Student: The target is a DUF4287 domain-containing protein from Bacteroidota: MSFQAYLDNIEKNTGKSPADFVKLAEEKGFAEKGKIKPTVKATEITNWLKETFALGHGHAMAMYAYIKGKRE

The starting binder is this nanobody, numbered sequentially: QVQLVESGGGLVQAGGSLRLSCAASGRTSSIISVGWFRQAPGKERDIVAAINWNNGNTYYADSVKGRFTISRDNAKNTVYLQMNSLKPEDTAVYYCNAKYWSSSRGRILESWGQGTQVTVSS

The predicted pose of the binder on its target:
């Protein structure tokens, strides 16, 4: 499944866009001004995504990459 | 705004099965997901499984994959955890958790049940 396909699937299933997830990560305290804080581990974000949205591992990794800055 | 009532815990022999139930009430339309967490003595509370409220997608911790199944009865707003092939290391208090959207607060909130004890004897 492609990166964009993961993101499209997440939006369809959660009703939240990739940009919404960036805002939610900032509200959660994982990121600031579009950058993940240096003290926050990848597993903290992917576990949060899995626990809160029941995302599979591939989907959680794709959304983590997006929050980190990947667009393609 | 979301209330959770757990049931189904108890004492079971290793290799046995239990089914936990979590009944949700209140503003259940705002629920994003319901999950089961567990806490063994001296350990932190860890996720076991979660189910997406809208599409039914599931997540499982590696330690329970293939043994536990989370499901939802949409008509009853109830989530189940079917626990098969139980091991002594599954002994813990099991908590139901709901993540839900609060439009008035602009953030995700959560509710916890009171917990139900599962004890697996060898």

Tutor: All structures and effects here come from comparing computer predictions, not from measurements.

Student: The binder's K99, in CDR3, rests against the target's T52. What does K99→T do?

Tutor: It is predicted to be very damaging, leaving no reliable binding pose. Threonine may be too short to replace lysine's long hydrocarbon stem.

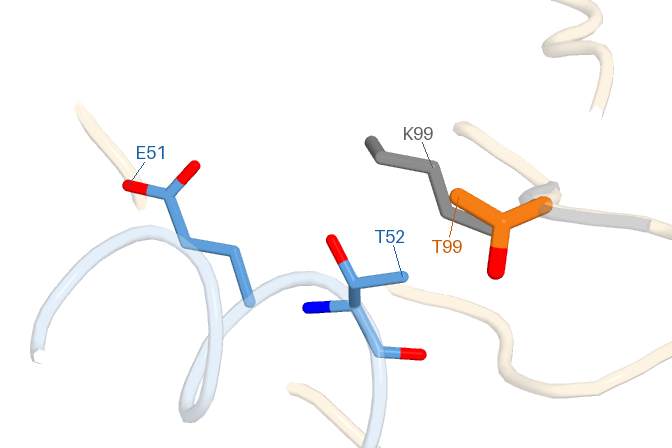
K99→T overlaid on the baseline pose near target E51 and T52, with the old side chain gray, the new one orange and target residues blue. Only one of the repeated predictions is pictured each time, with dashes for its possible hydrogen bonds; a bond that most other predictions lack is treated as absent in the text.

Student: What about S33→G, N54→K and I108→L together? The binder's S33 hydrogen-bonds to the backbone of target E51 and T52, N54 has no consistent partner, and I108 touches target L24.

Tutor: This mutant is expected to hurt badly, and its placement is uncertain. Glycine lacks serine's hydroxyl, but any of the changes could be responsible.

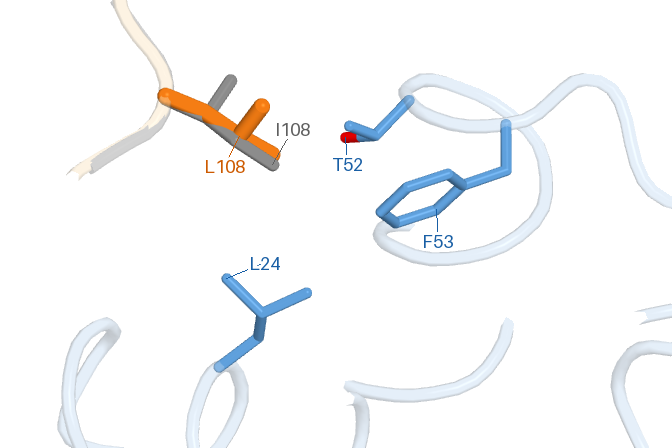
I108→L overlaid on the baseline pose near target L24, T52 and F53.

Student: In CDR2, the binder's N52 hydrogen-bonds to the backbone of target F53. How does N52→L fare?

Tutor: It is predicted to stabilize the complex greatly and becomes the baseline. Leucine gives up the hydrogen bond and packs against F53, suggesting that nonpolar contact is worth more here.

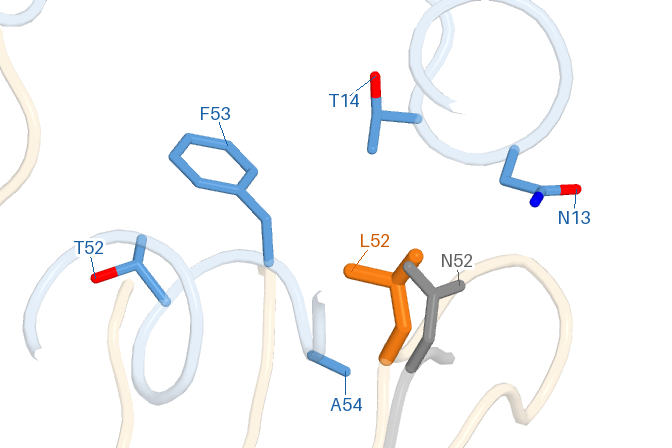
N52→L beside target N13, T14, T52, F53 and A54.

Student: And I32→F, N55→L and Y59→G? The binder's I32 lies against target F53, N55 hydrogen-bonds to target N13's backbone, and Y59 covers target K50 and A54.

Tutor: Together they are predicted to be highly damaging, with no dependable pose. Losing the tyrosine ring or crowding position 32 could explain it, though neither change is isolated.

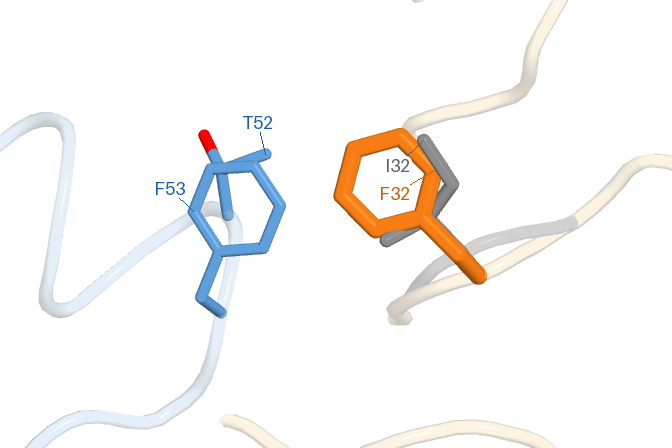
I32→F overlaid on the baseline pose near target T52 and F53.

Student: Take T58→M, K99→Q and G106→R. The binder's T58 grazes target A54, K99 meets target T52, and G106 brushes target E27.

Tutor: The trio is predicted to destabilize the complex severely, and no convincing arrangement emerges. A second replacement of K99 hints that lysine's reach or charge matters, but the other changes cloud that reading.

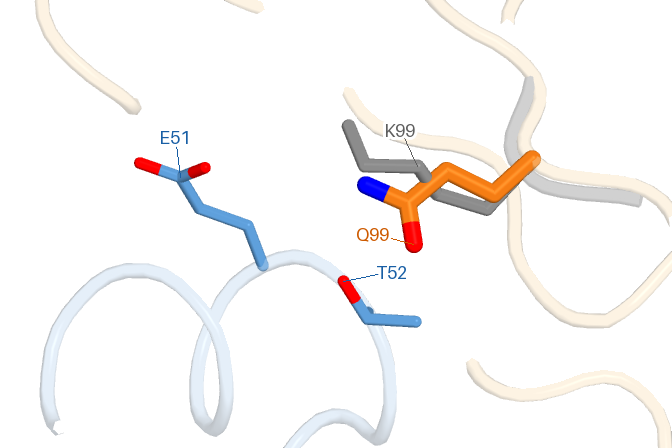
K99→Q overlaid on the baseline pose near target E51 and T52.

Student: What happens with L52→V, G106→L and I108→L? These binder residues touch target F53, E27 (faintly) and L24, respectively.

Tutor: They are expected to hurt considerably. V52 packs on target F53 and A54, L106 still skims E27, and L108 touches target W48 while its backbone hydrogen-bonds to E27. The binder's W101 gains target K16 and L24, and R107 forms a salt bridge with E27, but S33 loses its bond to target E51. The interface seems to shift into a poorer fit despite the added contacts.

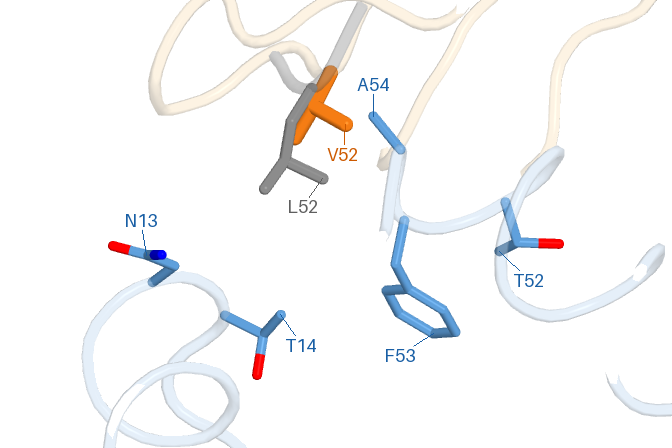
L52→V beside target N13, T14, T52, F53 and A54.

Student: How about S33→T, L52→I and N57→T? The binder's S33 bonds to the backbone of target E51 and T52, L52 sits on target F53, and N57 just reaches target N13 and A54.

Tutor: The combination is predicted to be very damaging, with no trustworthy pose. Each new side chain branches next to the backbone, which might impede a close fit, but their effects cannot be separated.

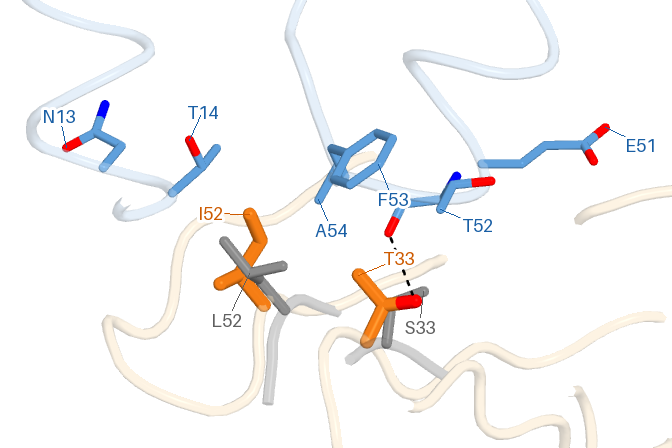
L52→I and S33→T beside target N13, T14, E51, T52, F53 and A54.

Student: Consider N57→G, T58→V and G106→S. All have only glancing contacts: the binder's N57 with target N13 and A54, T58 with A54, and G106 with target E27.

Tutor: This mutant is predicted to be advantageous, and all three changes enter the baseline. G57 and V58 brush A54, S106 brushes E27, and the binder's I108 now also packs on target T52. The loops may settle more comfortably, though no single change can take the credit.

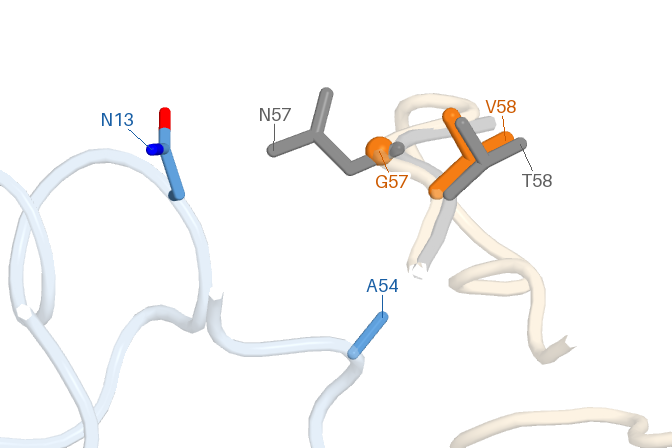
N57→G and T58→V beside target N13 and A54.

Student: The binder's L52 leans on target F53. What of L52→Y?

Tutor: Tyrosine is predicted to destabilize the complex sharply, leaving the pose unresolved. Its rigid ring is probably too bulky for the space leucine fills.

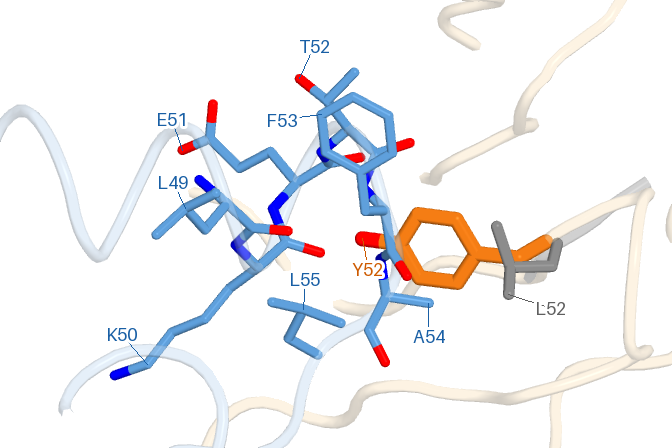
L52→Y overlaid on the baseline pose near target residues L49 through L55.

Student: And S33→R, in CDR1? That serine now hydrogen-bonds to the backbone of target T52.

Tutor: Expect it to hurt a great deal, with no credible pose predicted. A long, charged arginine likely cannot fit where a small hydroxyl approaches the target's backbone.

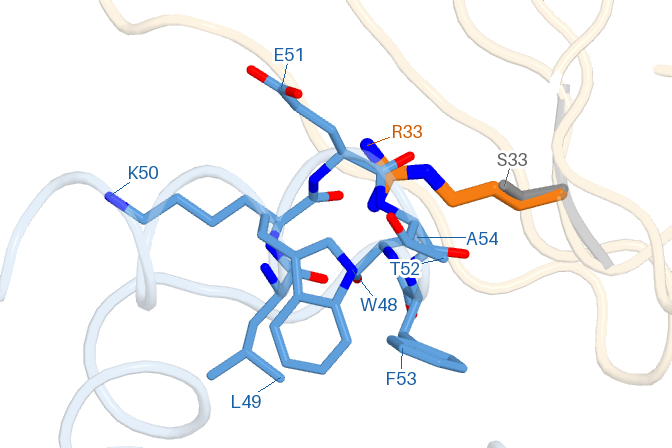
S33→R overlaid on the baseline pose near target residues W48 through A54.

Student: The binder's I108 now contacts target L24, T52 and F53. What does I108→L do alone?

Tutor: It is predicted to be severely damaging, and the binder has no clear placement. The two residues are equal in size and both nonpolar, so isoleucine's branching seems to matter. This change may also have contributed to the losses in the earlier mutants that carry it.

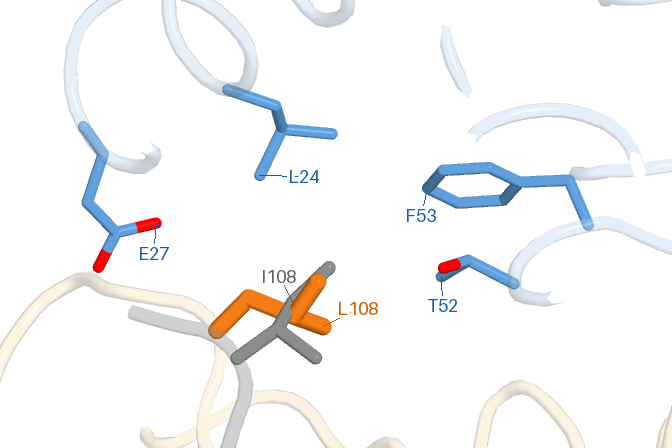
I108→L beside target L24, E27, T52 and F53.

Student: Suppose we combine I32→Y, S33→P and Y59→L. The binder's I32 touches target F53, S33 bonds to target T52's backbone, and Y59 lies over target K50 and A54.

Tutor: That is expected to hurt heavily, and no firm pose appears. Proline removes the hydroxyl and constrains CDR1, while the others reshape packing surfaces. Any of these could contribute.

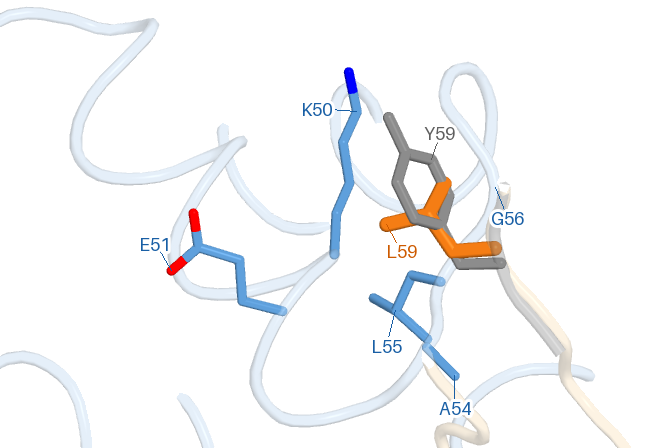
Y59→L overlaid on the baseline pose near target K50, E51, A54, L55 and G56.

Student: The binder's V58 only skims target A54. How about V58→L?

Tutor: It is predicted to destabilize the complex substantially. Leucine skims A54 too, so the contacts don't explain the loss. Valine and the original threonine both branch near the backbone, which may support the local conformation.

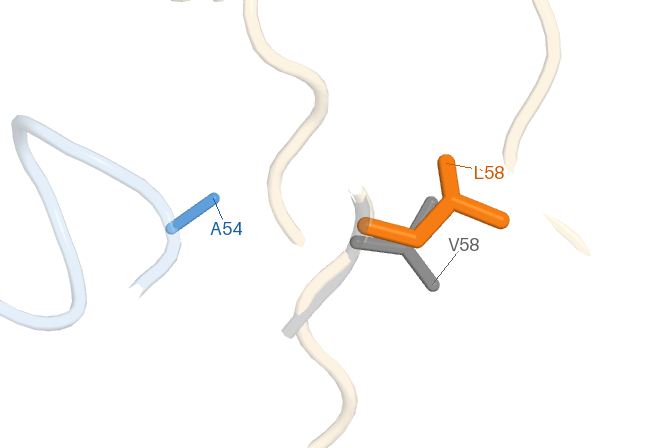
V58→L beside target A54.

Student: What about L52→V by itself, where the binder's leucine meets target F53?

Tutor: Valine is predicted to be very damaging. It packs on target F53 and A54, and the binder's S33 gains packing on target T52. Salt bridges form from binder K99 to target E51 and from binder E110 to target K28, yet I108 loses target T52. Perhaps the shorter side chain tilts the binder away from its better packing.

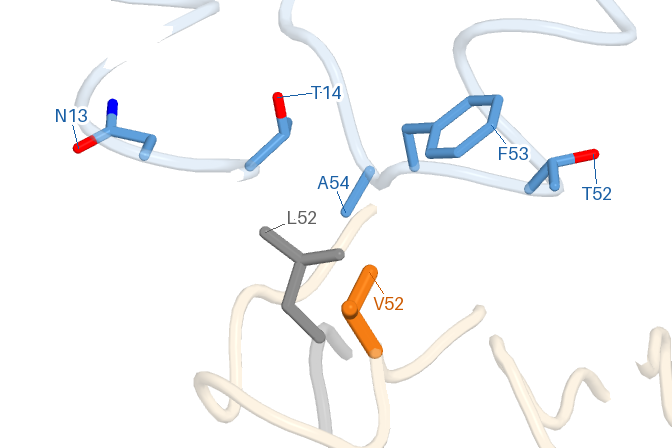
L52→V beside target N13, T14, T52, F53 and A54.

Student: In CDR2, the binder's N55 hydrogen-bonds to the backbone of target N13. What does N55→G do?

Tutor: It is expected to help, and it joins the baseline. G55 has no lasting contact, but the binder's N54 takes over bonding to N13's backbone, and L52 gains target T14 and A54. Glycine's flexibility probably lets the loop position its neighbours better.

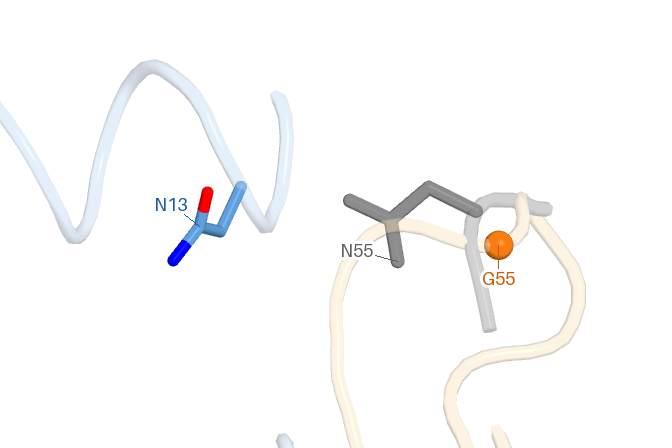
N55→G beside target N13.

Student: The binder's R107, in CDR3, makes marginal contact with target E27. And R107→Q?

Tutor: It is predicted to be tolerated, with about the same result, so the baseline keeps arginine. Glutamine has no regular partner on the target, suggesting that the positive charge contributes little here.

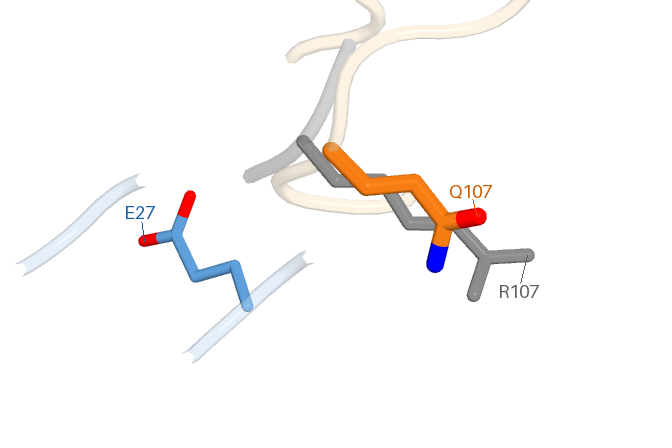
R107→Q beside target E27.

Student: Which design comes out best overall?

Tutor: The one carrying N52→L, N55→G, N57→G, T58→V and G106→S. It is predicted to be far better than the start, with a confidently modelled interface: QVQLVESGGGLVQAGGSLRLSCAASGRTSSIISVGWFRQAPGKERDIVAAILWNGGGVYYADSVKGRFTISRDNAKNTVYLQMNSLKPEDTAVYYCNAKYWSSSRSRILESWGQGTQVTVSS

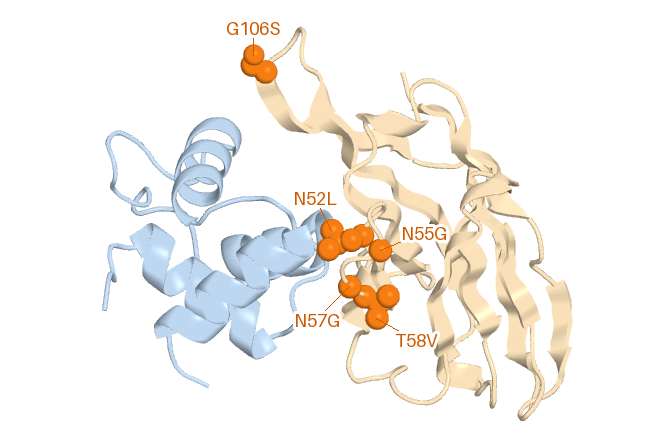
The final complex, with the target pale blue, the binder pale orange and side chains that differ from the start as orange spheres.

Student: What does this target want from a binder?

Tutor: The predictions favor close packing around the target's K50 to A54 stretch. At binder position 52 they prefer leucine, which reaches target N13, T14, F53 and A54. They favor isoleucine at 108 against target L24, T52 and F53, a small hydrogen-bonding serine at 33, and a long lysine at 99 against T52. In CDR2, they favor glycine at 55, with N54 bonding to the target's backbone, and valine over leucine at 58.

The binder's I32 on target F53, Y59 on K50 and A54, and framework F37 and I47 on E51 complete the interface, though none is changed alone.

The predictions argue against bulk at 33, a short threonine at 99, valine or tyrosine at 52, and leucine at 108. Extra salt bridges do not appear to make up for a poorer fit.